Engineer: The target is a DUF2247 domain-containing protein: MYKIDIFESINMPIDWYVVYWGIKNKILSVDTAQDYVCRKMEKDKAVSEEELELSWKVDNLIDVLEIIEKIPKFQNNIEENMEKAKEKIRVAIIIFYRKTEKDVAKLFAQIEMIYADFDYPQDMENFISYMPMDDEYILKEHSLEENRSYLLKKLDCYICEQVKKYKLEIE

The starting minibinder is: RRRETNDDLRDIFRKLFKEFDERFRRLDDDDDDDDDDDDDDEPRERLEEQAEEVRDGFQELAGLDPDDDEVDELFDEALRLLDQ

Backbone model:
Amino acid sequence: MYKIDIFESINMPIDWYVVYWGIKNKILSVDTAQDYVCRKMEKDKAVSEEELELSWKVDNLIDVLEIIEKIPKFQNNIEENMEKAKEKIRVAIIIFYRKTEKDVAKLFAQIEMIYADFDYPQDMENFISYMPMDDEYILKEHSLEENRSYLLKKLDCYICEQVKKYKLEIE
Amino acid sequence: RRRETNDDLRDIFRKLFKEFDERFRRLDDDDDDDDDDDDDDEPRERLEEQAEEVRDGFQELAGLDPDDDEVDELFDEALRLLDQ
Repeated sequence: MYKIDIFESINMPIDWYVVYWGIKNKILSVDTAQDYVCRKMEKDKAVSEEELELSWKVDNLIDVLEIIEKIPKFQNNIEENMEKAKEKIRVAIIIFYRKTEKDVAKLFAQIEMIYADFDYPQDMENFISYMPMDDEYILKEHSLEENRSYLLKKLDCYICEQVKKYKLEIE
Repeated sequence: RRRETNDDLRDIFRKLFKEFDERFRRLDDDDDDDDDDDDDDEPRERLEEQAEEVRDGFQELAGLDPDDDEVDELFDEALRLLDQ
């Protein structure tokens, strides 16, 4: 399970939809809700009664999710905001593995798992080795080393686009 | 032209992978009452092997016309395997 640091380390903006979706799908640890509230309070931001309750150590997944569902801002445009949350989490995890996994084969094994786990998002398909490329490149016609270099370039182009879209900070 | 045909192939592959995921989900639902390790592994292992074979087959189809008989045959074979 990941922690809130995957978002903060790259300046990805998050909200309760990200926290909720991540916990519900067992991608983010349950204590992420407490971490998020505590960081809001450290910045002197107003918190609701529901958010204050989450600032105490709540470690039951069902209880945490039920409290988040009662947060007034959480109840607006739930389906649209869940899709945005899903994308932000996916991008943060992709960048996390790109930064931390130096073995290219293991990196792309993780990328392919993310692609399947997030229901085959089309914007990843340019760096999924078992999908046709969007140009004239055919993986079967090239060496393993050429394919790894090609796919890595495609992944890095994707990340560059996400950096622009979300105004991320990547070190 | 190849970009357009590869986009159509991507749609076909994506639909098929989603069908595999639905079949895995159904297997998990059937296992809820019998939470143990041994008896239910054969159908899941078979489905995992089928998914791997389909992925390998799709790599061979890259660059082909989506209407090519080889694409239709792989897709139909994958669907038959899922219906077993």

Analyst: All structures and binding changes here are computed predictions, not measurements.

Engineer: What's the verdict on the binder mutations F17V and L74F?

Analyst: Favorable: predicted binding is stronger, so both stay. In helix 1, the smaller valine still meets target Y120 and Y130, while position 74 makes no steady contact. Binder F58 gains contact with Y130, though binder R3, L9 and K18 lose interactions. Valine may let the helices settle differently, but neither mutation is isolated.

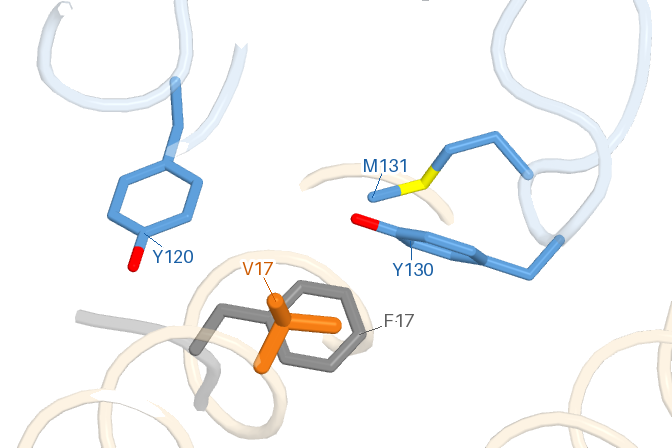
F17V beside target Y120, Y130 and M131, with the old side chain gray, the new orange and target residues blue. In every panel, a dashed line is a polar contact in that particular model; the text follows the consensus of the predictions, so the two can differ.

Engineer: Do R10F and A78M improve on the best design so far?

Analyst: No, predicted binding declines sharply, with no reliable placement. Binder R10 hydrogen-bonds to target N126 and the backbones of E125 and P132, which a phenylalanine side chain cannot do. Binder A78 lies outside the interface, making R10F the likelier cause.

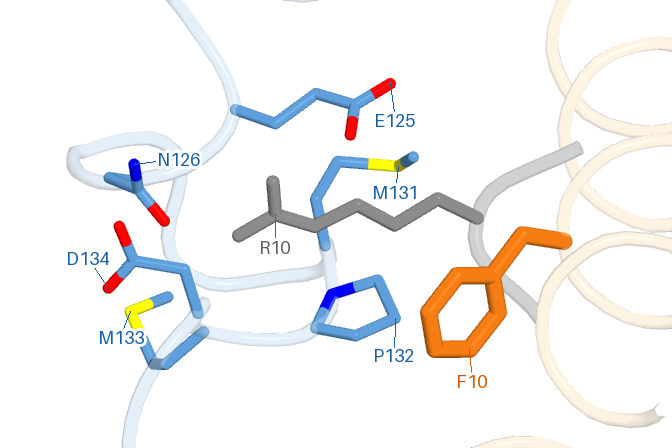
R10F near target E125, N126 and P132.

Engineer: Are L9Y and E60D bad news?

Analyst: Yes, modelled binding weakens. Binder position 9 only grazes target P132 either way, and the shorter acid at 60, in helix 2, keeps its salt bridge to target K140. The contacts don't explain the loss.

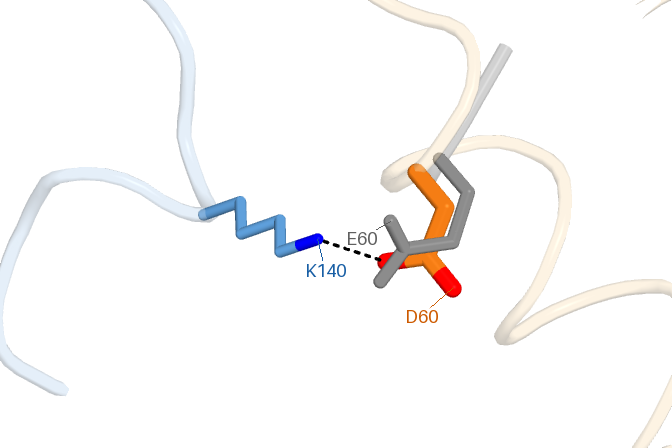
E60D beside target K140.

Engineer: Judge R14E, R25K and R55K: does binding drop?

Analyst: Yes, steeply, and the predicted complex becomes uncertain. Binder R14 pairs with target E125, so glutamate probably brings repulsion. The other mutations keep their charge, though binder R55's contact with target Y130 could also suffer.

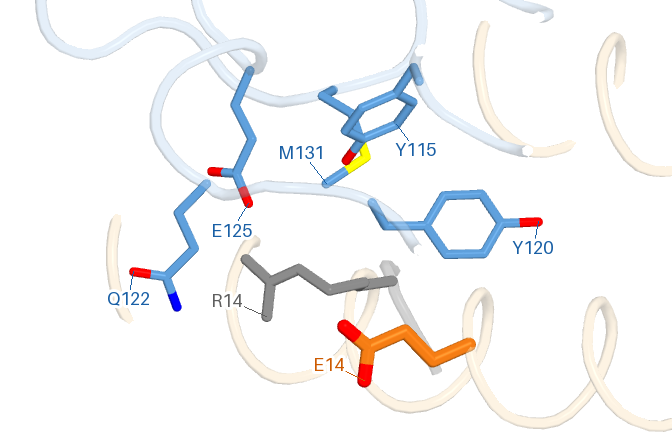
R14E near target Y120, Q122 and E125.

Engineer: What's the verdict on N6H with L81A?

Analyst: Favorable: stronger predicted binding, and both carry forward. Binder position 6 trades contact with target P132 and a hydrogen bond to M133's backbone for packing against D134. Binder L9 regains target P132, while position 81 stays off the interface. Either mutation could be responsible.

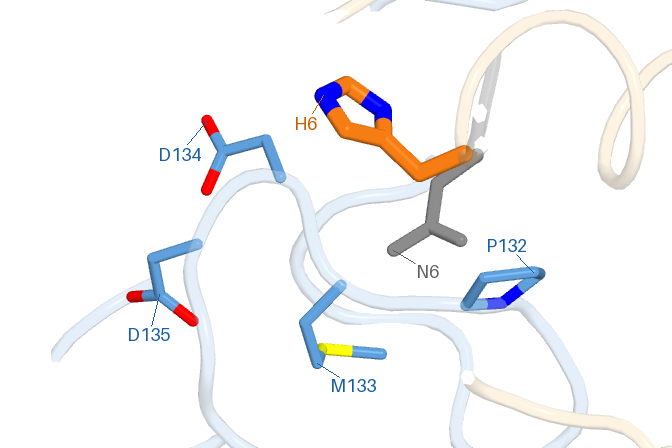
N6H beside target P132, M133 and D134.

Engineer: Does the candidate with R10K, R14Y and K18Y bind better?

Analyst: No, it is predicted to be far weaker, without a dependable fit. Lysine offers fewer hydrogen bonds than binder R10, and tyrosine at 14 cannot form the salt bridge to target E125. K18Y also removes a charge beside target Y120. All three may contribute.

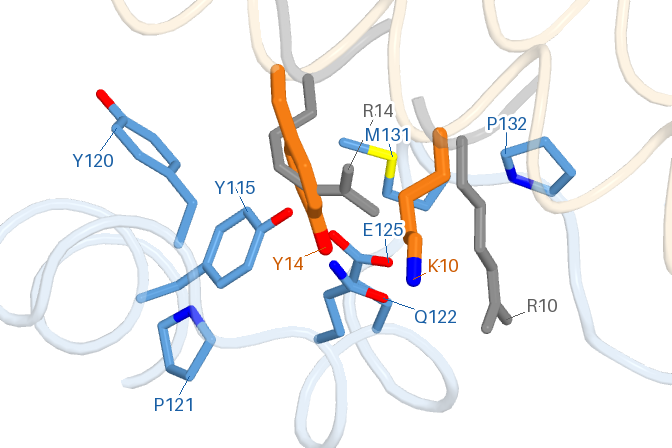
R10K and R14Y overlaid on the earlier pose, near target Y120, E125 and P132.

Engineer: Are V17A, D32E and A62L bad news?

Analyst: Yes, predicted binding falls far, and placement is unclear. Only binder V17 had steady contacts, with target Y120 and Y130. Alanine may be too small to reach those rings, though the other mutations could disturb the fold.

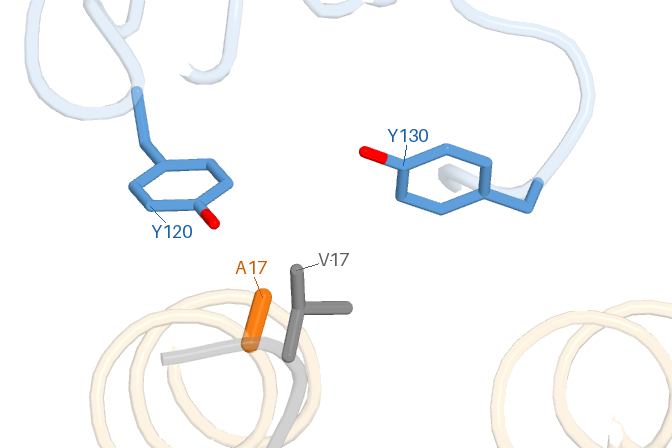
V17A beside target Y120 and Y130.

Engineer: Does binding drop with R14N and F58Y?

Analyst: Yes, heavily in the prediction, with no convincing complex. Asparagine lacks binder R14's charge for target E125 and its reach across Y120 and Q122. F58Y adds a hydroxyl where helix 2 meets target Y130, which might also cost something.

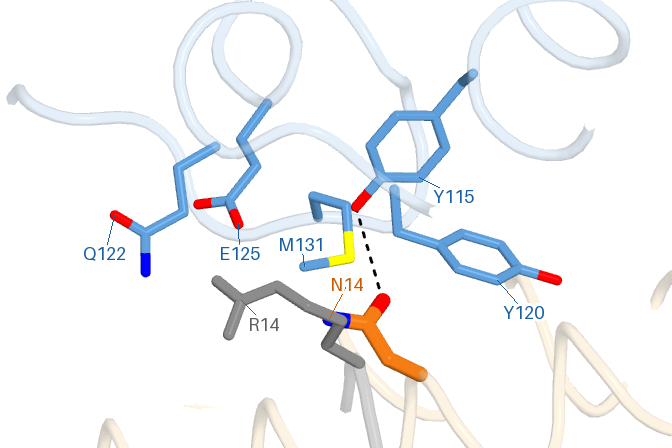
R14N near target Y120, Q122 and E125.

Engineer: What's the verdict on V17F and Q59W?

Analyst: Unfavorable: much weaker predicted binding and no settled arrangement. Binder Q59 hydrogen-bonds to the backbone of target S129, where a rigid tryptophan may not fit. The starting binder accommodates F17, so Q59W is more suspect.

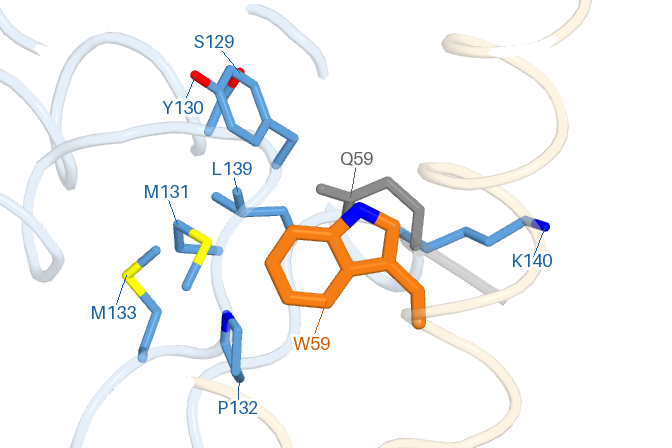
Q59W near target S129 and Y130.

Engineer: Do R14K, K18D and R55L improve binding?

Analyst: No, modelled binding declines greatly, leaving the docking uncertain. Lysine at 14 may reach target E125 poorly, aspartate at 18 puts an acid near target D119, and leucine shortens the side chain lying against target Y130. Their effects can't be separated.

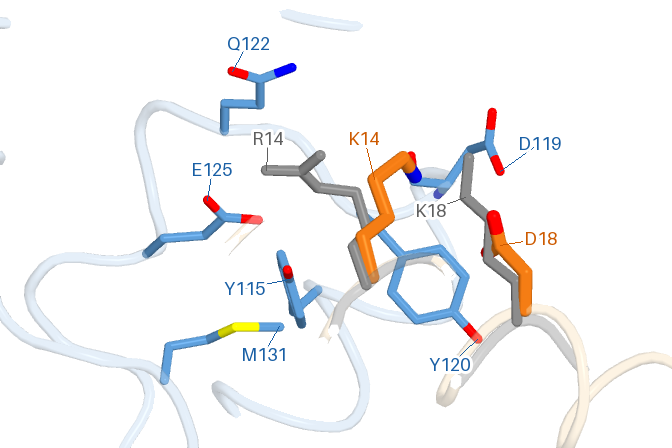
R14K and K18D overlaid on the earlier pose, near target D119, Y120 and E125.

Engineer: Is L9E with K18Y bad news?

Analyst: Yes, expected binding is far weaker, with no reliable placement. L9E puts a charge into a hydrophobic contact with target P132. K18Y swaps a flexible, positive side chain on target Y120 for a bulky ring. Either could be damaging.

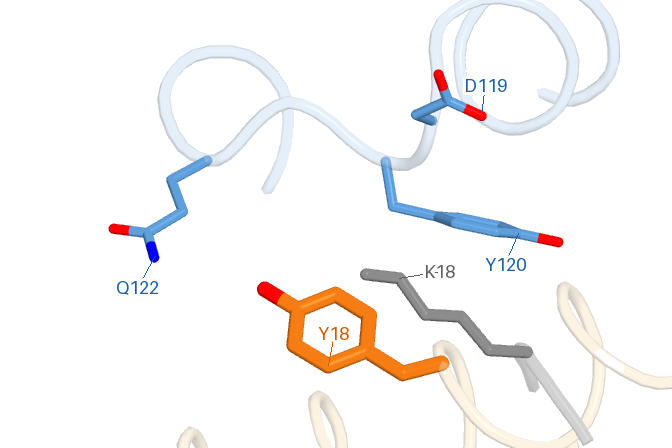
K18Y beside target D119, Y120 and Q122.

Engineer: Judge R10E and F13Q: does binding drop?

Analyst: Yes, it plunges in the prediction, and no clear complex emerges. Glutamate replaces binder R10's hydrogen-bond donors with an acid near target E125. Glutamine removes the ring resting on target M131 and P132, so polar and hydrophobic contacts probably both suffer.

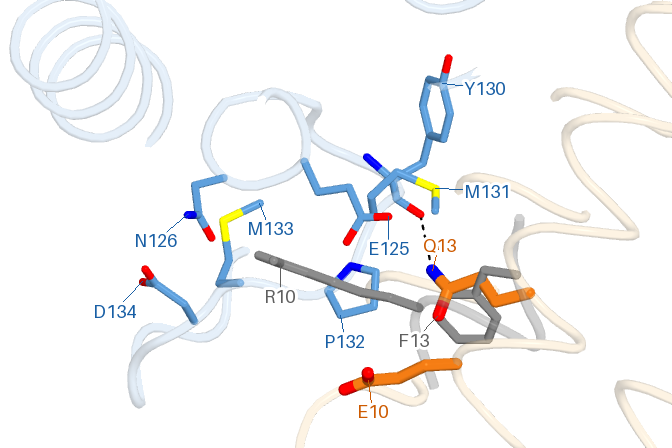
R10E and F13Q near target E125, M131 and P132.

Engineer: What's the verdict on R10K, K18M and Q59N?

Analyst: Unfavorable: far weaker predicted binding. Binder K10 still touches target M131 and P132 and pairs with D134, but arginine's hydrogen bonds are gone. Binder M18 keeps target Y120, binder N59 loses the bond to target S129, and binder H6 leaves target D134. This suggests that charge alone is insufficient at 10.

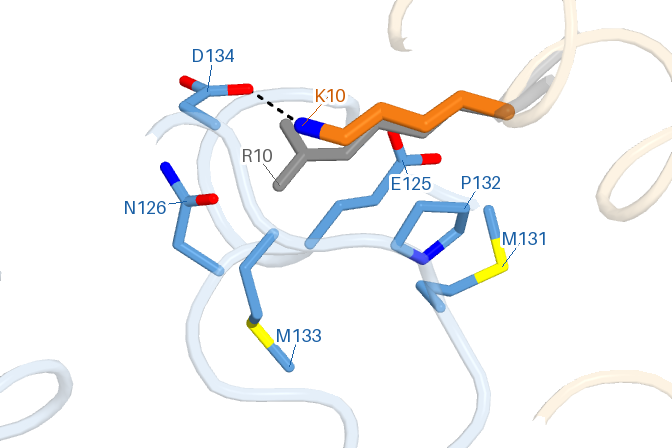
R10K near target N126, P132 and D134.

Engineer: Do H6S, K18R and Q59R improve on the best design so far?

Analyst: Yes, predicted binding improves, and all three stay. Serine at 6 bonds to target M133's backbone instead of leaning on D134. Arginine at 18 keeps target Y120 and adds a salt bridge and backbone hydrogen bond with D119. Arginine at 59 bonds to target S129 and lies against Y130.

Binder R10 now meets target E125 through a salt bridge rather than its backbone. Binder V17 loses target Y130, and binder E60 loses its salt bridge to target K140. Arginine's combination of reach and polar bonding may outweigh those losses, but no mutation earns sole credit.

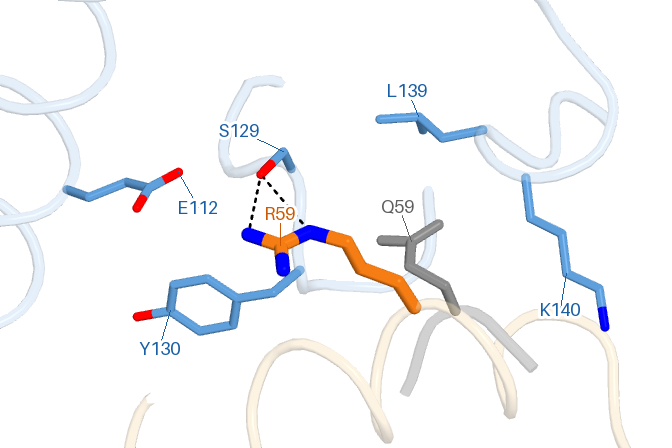
Q59R near target S129, Y130 and K140.

Engineer: Are R10F and E77N bad news?

Analyst: Yes, modelled binding is much weaker and the fit unresolved. Binder E77 has no steady contact, whereas R10F removes the group bonding to target E125, N126 and P132, the likelier problem.

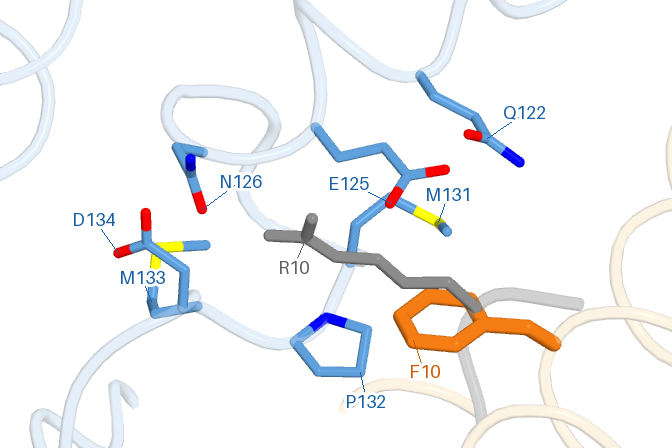
R10F beside target E125, N126 and P132.

Engineer: Does binding drop with D33E and E77N?

Analyst: No, predicted binding holds about steady, and neither is kept. Position 33, in a binder loop, and 77, in helix 3, lack steady target contacts before and after, although binder R2 loses contact with target D135. Tolerance of E77N here further implicates R10F in the previous candidate.

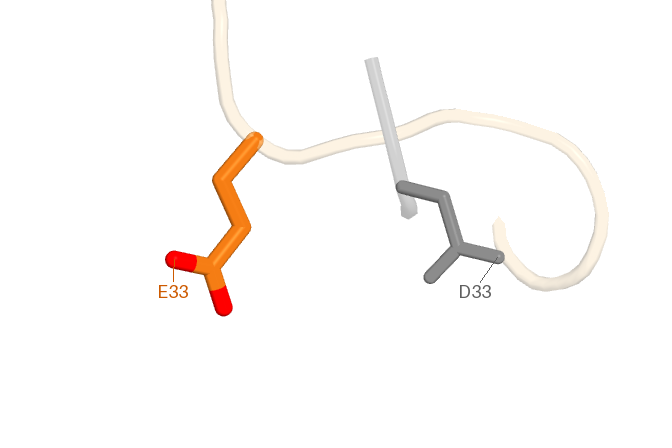
D33E with the old binder overlaid on the new pose and no target residue close enough to draw.

Engineer: What's the verdict on R10F with D21N?

Analyst: Unfavorable: far weaker predicted binding, without a trustworthy placement. Binder D21 touches and hydrogen-bonds to target Y120, which asparagine might still manage. Losing binder R10's network is again the likelier cause.

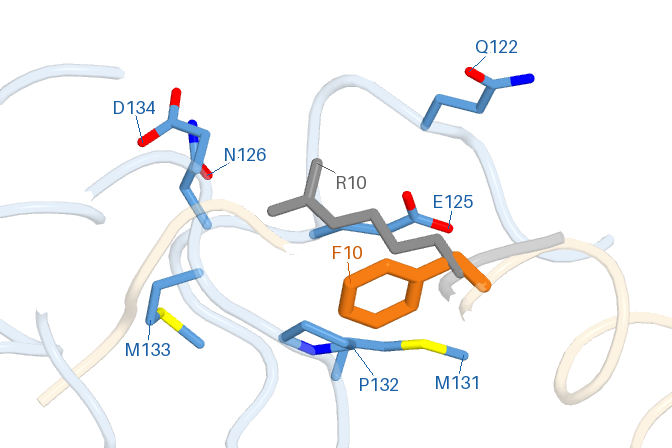
R10F overlaid on the earlier pose, near target E125, N126 and P132.

Engineer: Which design is best overall?

Analyst: The one carrying N6S, F17V, K18R, Q59R, L74F and L81A relative to the start: RRRETSDDLRDIFRKLVREFDERFRRLDDDDDDDDDDDDDDEPRERLEEQAEEVRDGFRELAGLDPDDDEVDEFFDEALRALDQ

Its predicted binding is far better than the starting design's, and its interface is confidently modelled.

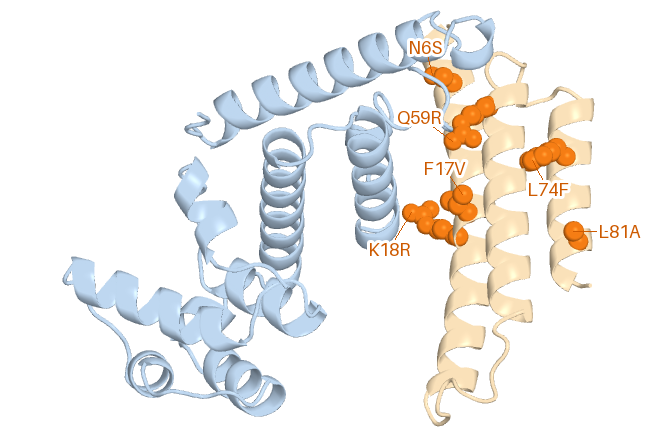
The final complex, with the target pale blue, the binder pale orange and side chains that differ from the start as orange spheres.

Engineer: What does this target want from a binder?

Analyst: The predictions favor arginines along helix 1: R10 for target E125, N126 and P132, R14 for target E125, Y120 and Q122, and R18 for target D119. They favor hydrophobic L9 and F13 against the target loop around P132, with V17 and hydrogen-bonding D21 at target Y120. Small, polar S6 suits target M133's backbone. On helix 2, binder R55, F58 and R59 bring long or aromatic side chains to target Y130.

Candidates that replace binder R10 or R14, even with lysine, all fare far worse in the predictions. So do those with acids at 9 or 18, glutamine at 13, alanine at 17, or tryptophan or asparagine at 59. Because the mutations come in groups, these individual preferences remain inferences.